# Mutating a nanobody against a DUF3240 domain-containing protein

The target, a DUF3240 domain-containing protein from a Gammaproteobacteria bacterium: MNDTEALVTLNVPPDLEEQIVDWLLAREDGTGFTSFPVYGHSTSHAGLSPTEQVTGRQRRQQFQIQIRADNVNAFIDNVRQSFGAAGIHYWVLPLTLGGHLAAPT

The starting nanobody: QVQLQESGGGLVQAGGSLRLSCAASGTISKKLSDGWYRQAPGKEREFVATIFWSGLRAYADSVKGRFTISRDNAKNTVYLQMNSLKPEDTAVYYCAVTELTRKNPIYWGQGTQVTVSS

Predicted complex (target, then binder):
């Protein structure tokens, strides 16, 4: 249990997608990630486009980054330093198990 | 090395407007963001506005609706349009550029004084 990993989720404005990708890649620590578009749902219309105001949902991009649990605080601090004003939401889930599957020997 | 030079500060009456400029020179491989910060005497430096390379803009609550950040990439210049100025906006204004590298260094300008008289 001492080698635990966590899944960090960043929910970001869609305009930042390419910058978040570039930022993650520039860190060169070998961290892999996945991303996908989502809809956020809110009772507020602040920051919504005319289309989003009609549908009641806001387009967002969500990133999932698997990192060691003891590195989570440092990672979030680095995100805050680079993007703290950008309206990013984040949450962290512990992972029971994670890894890369290799071909059987 | 990147060098930043602010201009456009000065004395203005409350309710007035100023436009700050930040001209960048030197070598930067890839920019993450341009920003404006301010520091009043005896206070910590505070965030004012940022524009990310993507074009996304963000503002401190105290300046929303009054200040607008913009960028002219051809001139390598960032602007802060300050409208409806209040005495509490009096501060030294600094521009900053964050470079996209593994360390994300921040380059700061020398600052320009903005004084809003009541």

The site is mostly helical. One stretch of the target presents acidic D15, E18 and D22 alongside L16, Q19 and W23, and runs on to R27 and E28. Another supplies S82 and F83, followed by A85 and A86 in a loop.

At the start, the nanobody's CDR2 lies over target L16, Q19, F83 and A86, CDR1 reaches D22, S82 and F83, and CDR3 meets D22, W23 and E28. Nanobody numbering is sequential along the chain, and every mutation is in the nanobody. All structures and outcomes here are computed predictions, not measurements.

## F52Y, W53Y and A58Y in CDR2

The first variant is F52->Y/W53->Y/A58->Y. F52 rests against target L16, F83 and A86, W53 lies on Q19 and hydrogen-bonds to it through the backbone, and A58 touches A85.

The variant ranks better and becomes the current lead. Y52 contacts target L16, Q19 and F83 and hydrogen-bonds to the S82 backbone. Y53 lies against Q19 and D22, hydrogen-bonding to D22 and the E18 backbone, while Y58 covers A85 and A86. Nanobody L32 and S54 lose their backbone bonds to Q19. Tyrosine plausibly suits this mixed surface by pairing a ring with a hydroxyl, though no single mutation can take the credit.

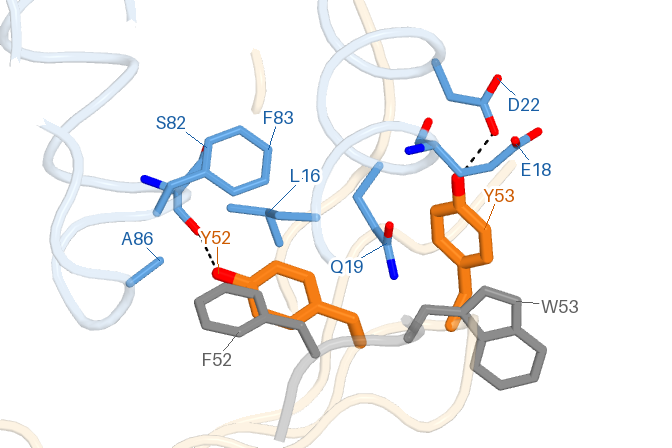
F52->Y and W53->Y near target Q19, D22, S82 and F83, with old side chains gray, new ones orange and target residues blue. Here and below, any dashes link polar atoms that lie close in one sampled model; a bond that most other predictions lack is treated as absent in the text.

## Y53D, L56R and L100N

Next comes Y53->D/L56->R/L100->N. Y53 bonds to target E18 and D22, L56 in CDR2 leans on D15 and L16, and L100 in CDR3 sits against D22, W23 and A26.

This variant ranks far worse, with no reliable model of the complex. An aspartate beside the target's acids could be repelled, and both leucines give up nonpolar contact, so several causes are possible.

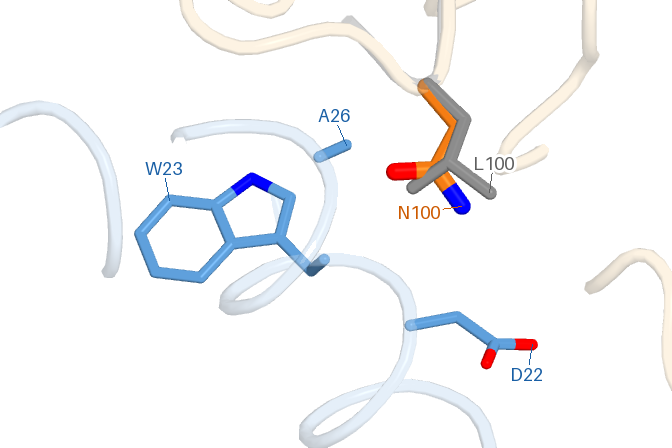
L100->N, overlaid on the earlier design's pose, beside target D22, W23 and A26.

## S54Y

S54->Y alters a CDR2 serine that hydrogen-bonds to target Q19.

The mutation is predicted to be very harmful, and the nanobody's placement becomes uncertain. A large ring probably cannot stand in for a short hydroxyl-bearing side chain so close to the helix.

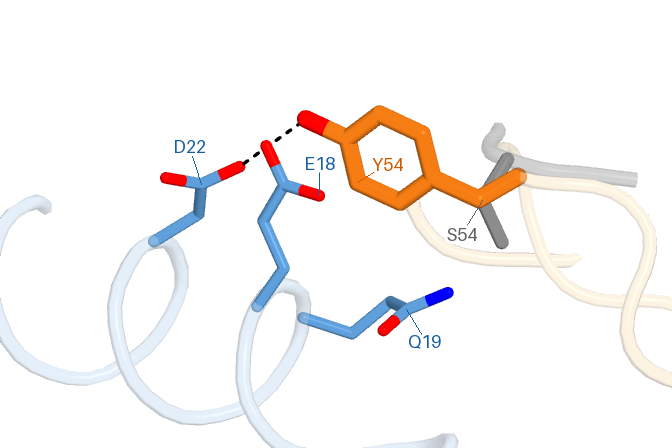
S54->Y with target E18, Q19 and D22.

## L56Y

L56->Y replaces the leucine lying against target D15 and L16.

It ranks worse and yields no dependable pose. Although the lead's tyrosines fit nearby, this spot may prefer leucine's smaller, branched shape.

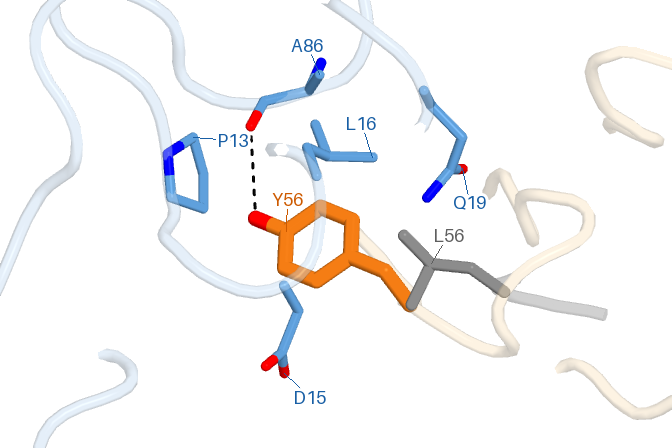
L56->Y among target P13, D15, L16, Q19 and A86.

## T101N

T101->N changes a CDR3 residue that only grazes target A26.

The variant ranks far worse, and no trustworthy complex emerges. So faint a contact does not explain the drop. The threonine may help shape the loop.

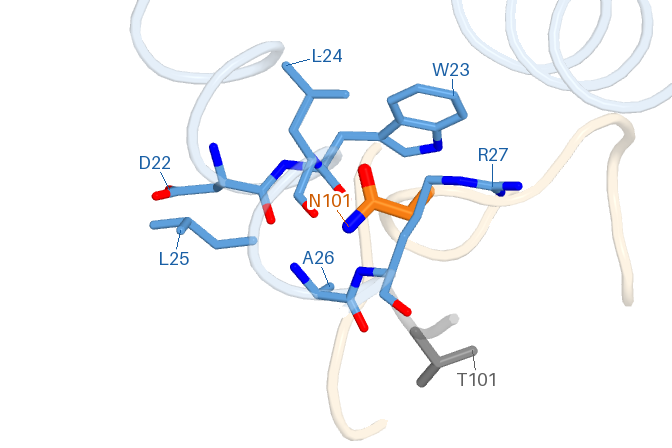
T101->N, overlaid on the earlier design's pose, near the target stretch from D22 to R27.

## Y53S, K103N and I106M

Y53->S/K103->N/I106->M spans CDR2 and CDR3. Y53 engages target E18, Q19 and D22, K103 has no consistent partner, and I106 touches Q81.

The combination is predicted to be very harmful and leaves the pose unresolved. Serine keeps a hydroxyl but probably cannot reach as far as tyrosine, and the CDR3 mutations may also contribute.

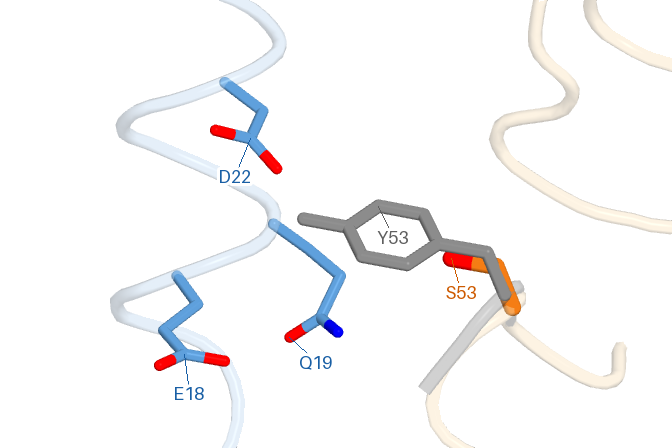
Y53->S opposite target E18, Q19 and D22.

## R102D

R102->D reverses a charge in CDR3. In the current lead, R102 lies along target R27, hydrogen-bonds to that residue's backbone and makes a backbone-to-backbone bond with A26.

The mutation is predicted to be harmless, ranking about the same, and is not kept. D102 contacts target R27 and E28 and bonds to the E28 backbone, but sits near the negative charges of E28 and D29. Gains and repulsion may cancel, or this edge may depend little on the side chain.

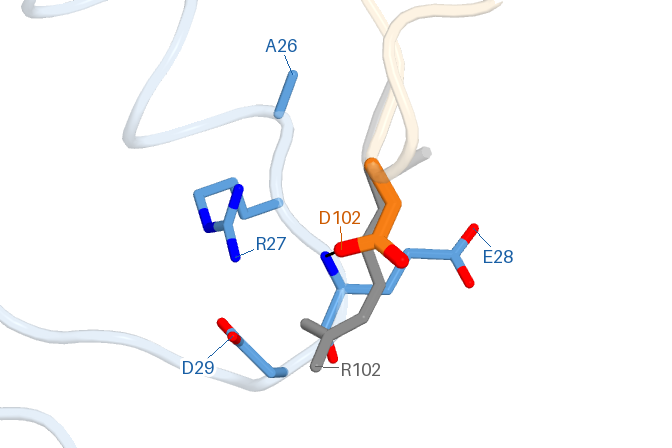
R102->D beside target A26, R27, E28 and D29.

## Y52N, L56F and T101Q

In Y52->N/L56->F/T101->Q, the outgoing Y52 contacts target L16, Q19, S82 and F83, L56 meets D15 and L16, and T101 brushes A26.

The result ranks far worse, without a credible pose. Asparagine likely leaves the nonpolar L16 and F83 poorly covered, but positions 56 and 101 have each proved sensitive alone.

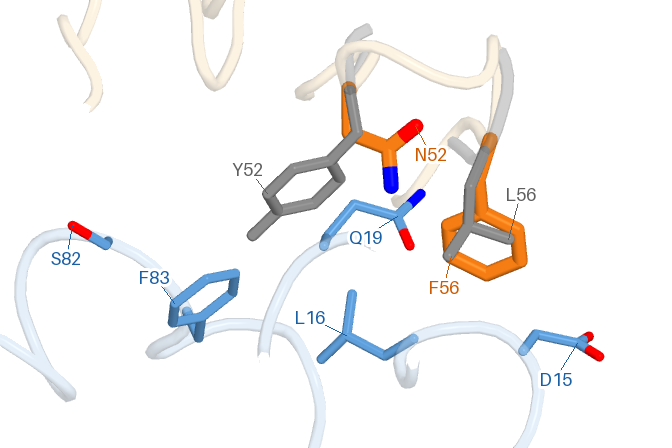
Y52->N and L56->F, overlaid on the earlier design's pose, with target D15, L16, Q19, S82 and F83.

## Y52N, L56H and N104I

Y52->N/L56->H/N104->I changes the same CDR2 pair over target L16, along with N104 in CDR3, which rests on W23 and hydrogen-bonds to it.

These mutations are predicted to be very harmful, and the modelled placement is unreliable. Isoleucine's side chain cannot hydrogen-bond, yet making both CDR2 positions more polar could account for the result by itself.

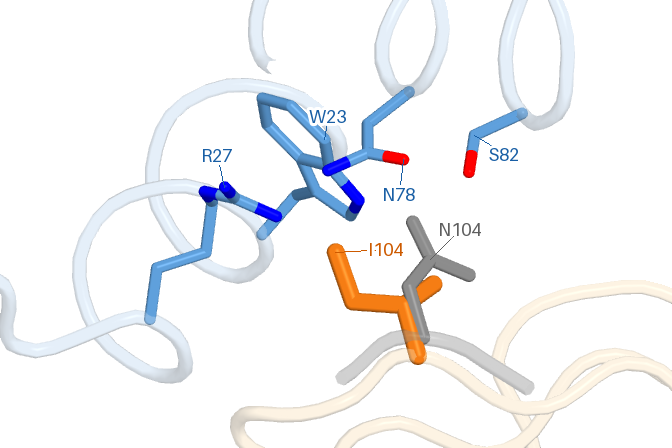
N104->I, overlaid on the earlier design's pose, near target W23, R27, N78 and S82.

## L32D, S54P and L100M

L32->D/S54->P/L100->M involves all three CDRs. L32 lies against target S82 and F83, S54 bonds to Q19, and L100 meets D22, W23 and A26.

The variant ranks far worse and finds no convincing pose. A charge against F83 is probably costly, and proline removes a hydroxyl while constraining the backbone. The milder methionine swap cannot be judged separately.

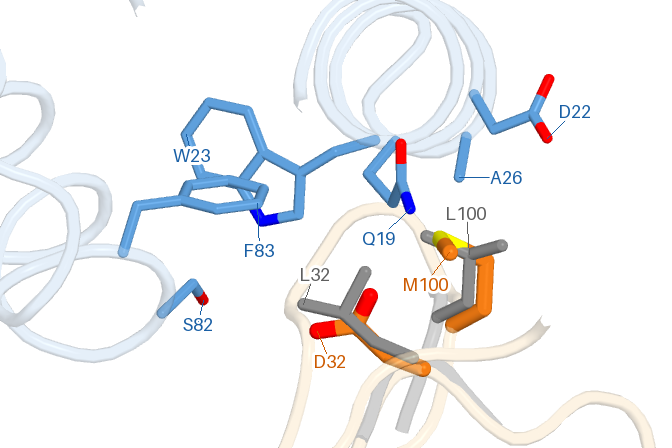
L32->D and L100->M, overlaid on the earlier design's pose, with target D22, W23, S82 and F83.

## K30R, S33N and N104W

The next variant is K30->R/S33->N/N104->W. In the current lead, neither K30 nor S33 in CDR1 holds a lasting target contact, while N104 touches and bonds to W23.

The set is predicted to be helpful and becomes the current lead. R30 forms a salt bridge with target D22, as K30 does in the starting design, and N33 just skims S82. W104 spreads across W23, R27 and N78 and hydrogen-bonds to the W23 backbone. Meanwhile, nanobody Y53 stops packing against D22 but keeps its bond, and R102 no longer lies along R27. The broad indole and the restored charge pair are both plausible contributors.

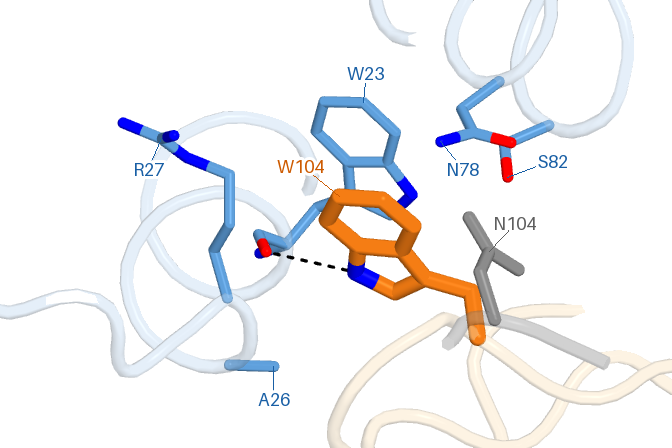
N104->W among target W23, A26, R27, N78 and S82.

## Y53H, S54H and I106Q

Y53->H/S54->H/I106->Q starts from this new lead, where Y53 lies on target E18 and Q19 and bonds to E18 and D22. S54 bonds to Q19, and I106 touches Q81.

It ranks far worse, and its pose cannot be trusted. Histidine may be too short at 53 and too bulky at 54, while glutamine's role is unknown.

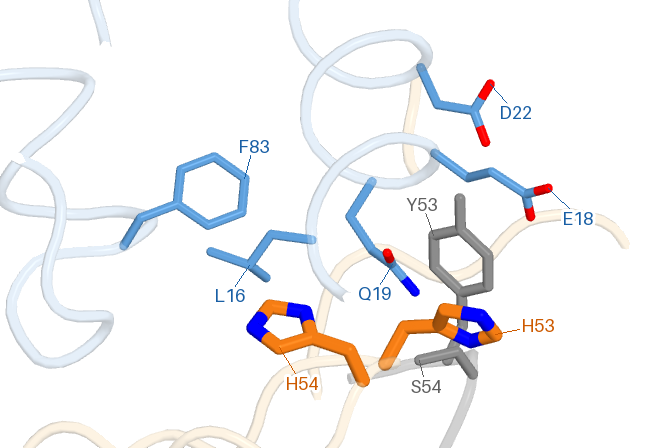
Y53->H and S54->H near target L16, E18, Q19, D22 and F83.

## S54R

S54->R puts a long, positive side chain in place of the serine bonded to target Q19.

The prediction is that this is very harmful. R54 does form a salt bridge with target E18 and lies against E18 and Q19, but the Q19 hydrogen bond disappears and nanobody Y53 loses its packing on E18. As with tyrosine, a large residue here seems to disturb more than it adds.

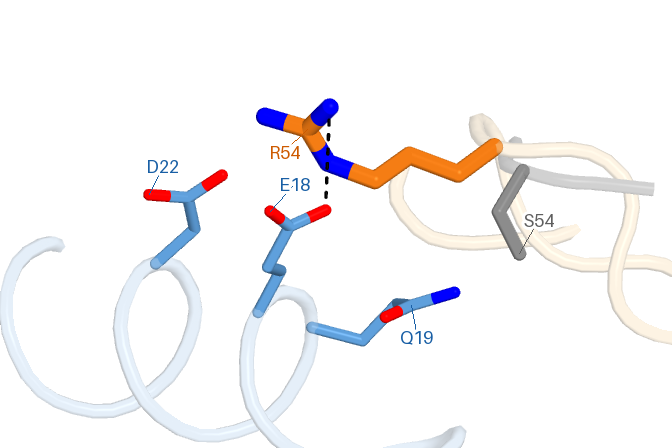
S54->R facing target E18, Q19 and D22.

## Y52F, Y53F and L56P

Y52->F/Y53->F/L56->P stays within CDR2. Y52 bonds to the target's S82 backbone, Y53 bonds to D22 and the E18 backbone, and L56 rests on D15 and L16.

The variant ranks far worse, with no well-defined complex. Phenylalanine keeps the rings without their hydroxyls, but proline could distort the loop, so this is no clean test of those bonds.

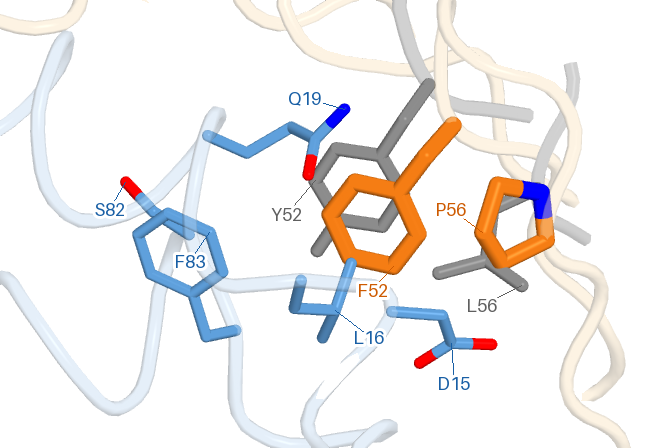
Y52->F and L56->P with target D15, L16, Q19, S82 and F83.

## Y53S

Y53->S now appears alone, shortening the residue that spans target E18, Q19 and D22.

The mutation is predicted to be very harmful, and S53 maintains no contact with the target. A hydroxyl apparently does little here without the ring that carries it to the helix and lies against the surface.

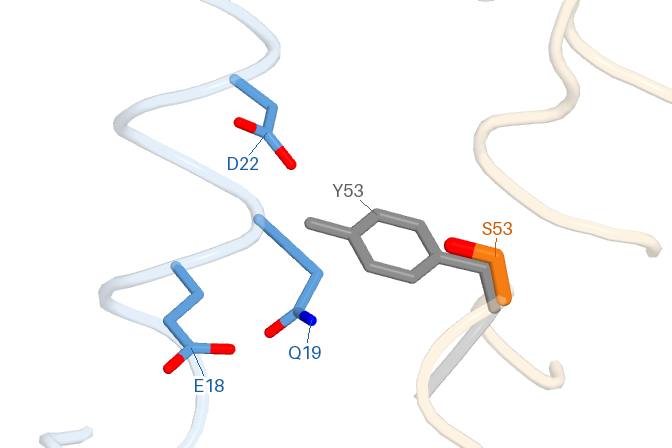
Y53->S beside target E18, Q19 and D22.

## L32V, Y53W and S54G

L32->V/Y53->W/S54->G includes a return to the original tryptophan. L32 currently touches target F83, Y53 bonds to E18 and D22, and S54 bonds to Q19.

This combination ranks far worse and gives no reliable pose. Valine shortens the reach toward F83, and both CDR2 mutations remove hydroxyls. Any of these losses could matter.

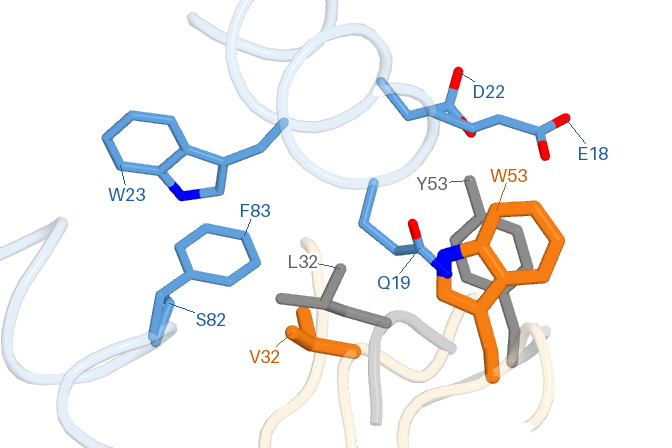
L32->V and Y53->W near target Q19, D22, S82 and F83.

## Y52F, Y53S and T101S

In Y52->F/Y53->S/T101->S, the outgoing Y52 covers target L16, Q19 and F83 and bonds to S82, Y53 spans E18 to D22, and T101 grazes A26.

The set is predicted to be very harmful. F52 keeps the packing but loses the bond, S53 is disengaged, and S101 still brushes A26. New hydrogen bonds, from nanobody N33 to the target's S82 backbone and from Y58 to D15, do not compensate. Y53->S may suffice to explain this, given its effect alone.

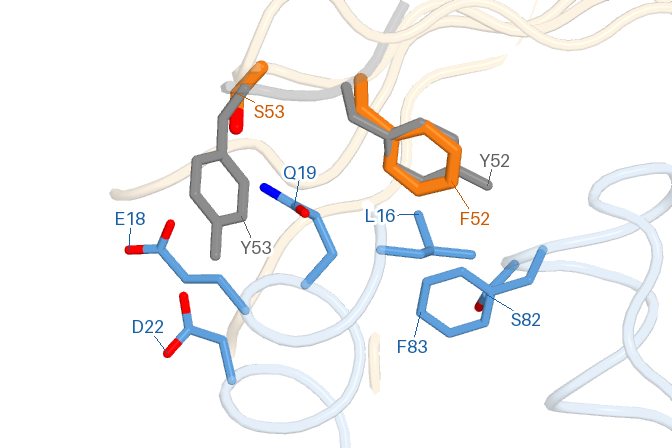
Y52->F and Y53->S with target L16, E18, Q19, D22, S82 and F83.

## K103G

K103->G removes a CDR3 side chain that has no consistent target contact.

The variant ranks better and becomes the current lead. G103 has no steady partner either, so contacts do not explain the gain. Glycine may let the loop turn more easily between R102 and W104.

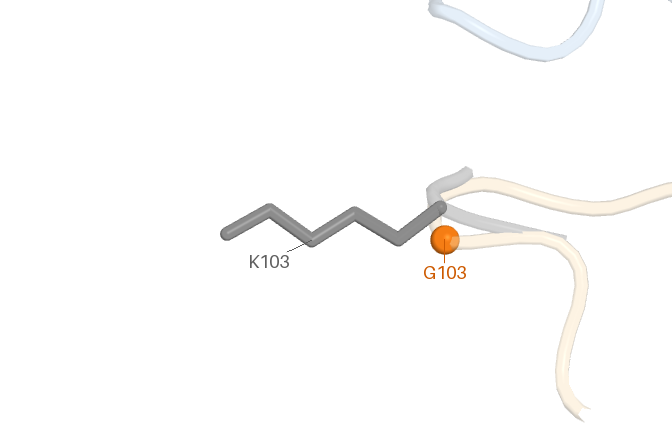
A close-up of K103->G, with no target residue near enough to be drawn.

## The resulting design

The best design overall carries K30->R/S33->N/F52->Y/W53->Y/A58->Y/K103->G/N104->W. It ranks far better than the start, and its interface is predicted with confidence.

Its sequence: QVQLQESGGGLVQAGGSLRLSCAASGTISRKLNDGWYRQAPGKEREFVATIYYSGLRYYADSVKGRFTISRDNAKNTVYLQMNSLKPEDTAVYYCAVTELTRGWPIYWGQGTQVTVSS

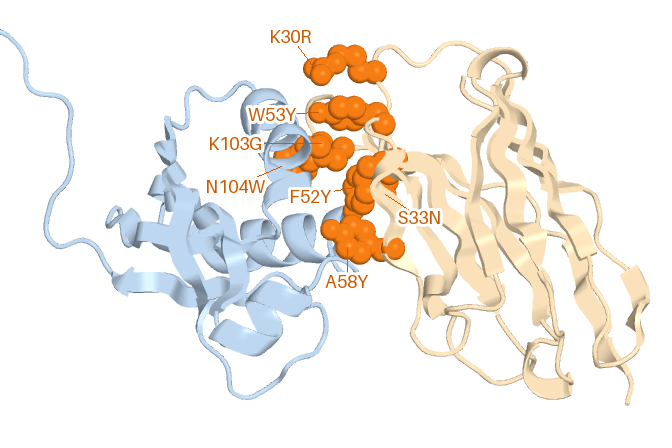
The whole final complex, with the target pale blue, the nanobody pale orange and side chains that differ from the start as orange spheres.

## What this target wants from a binder

The predictions favor a closely fitted CDR2, with tyrosine at 53 reaching target E18 and D22, serine at 54 bonding to Q19, and leucine at 56 against D15 and L16. Single mutations support each of these choices. Tyrosines at 52, over L16 and F83, and at 58, over A85 and A86, are favored only as part of a group.

Around that core, the favored design pairs arginine at 30 with target D22 and lays tryptophan at 104 across W23, R27 and N78, though neither is tested alone. Nonpolar L32, F47, L100 and I106 meet target F83, A85, W23 and Q81, respectively. Within CDR3, the predictions favor threonine at 101 and glycine at 103, while 102 tolerates a charge reversal.

They argue against shrinking 53, putting bulk at 54, placing a ring at 56 or swapping T101 for asparagine. Even a new salt bridge to the acidic helix is predicted to be a poor trade when it comes at the expense of the CDR2 fit.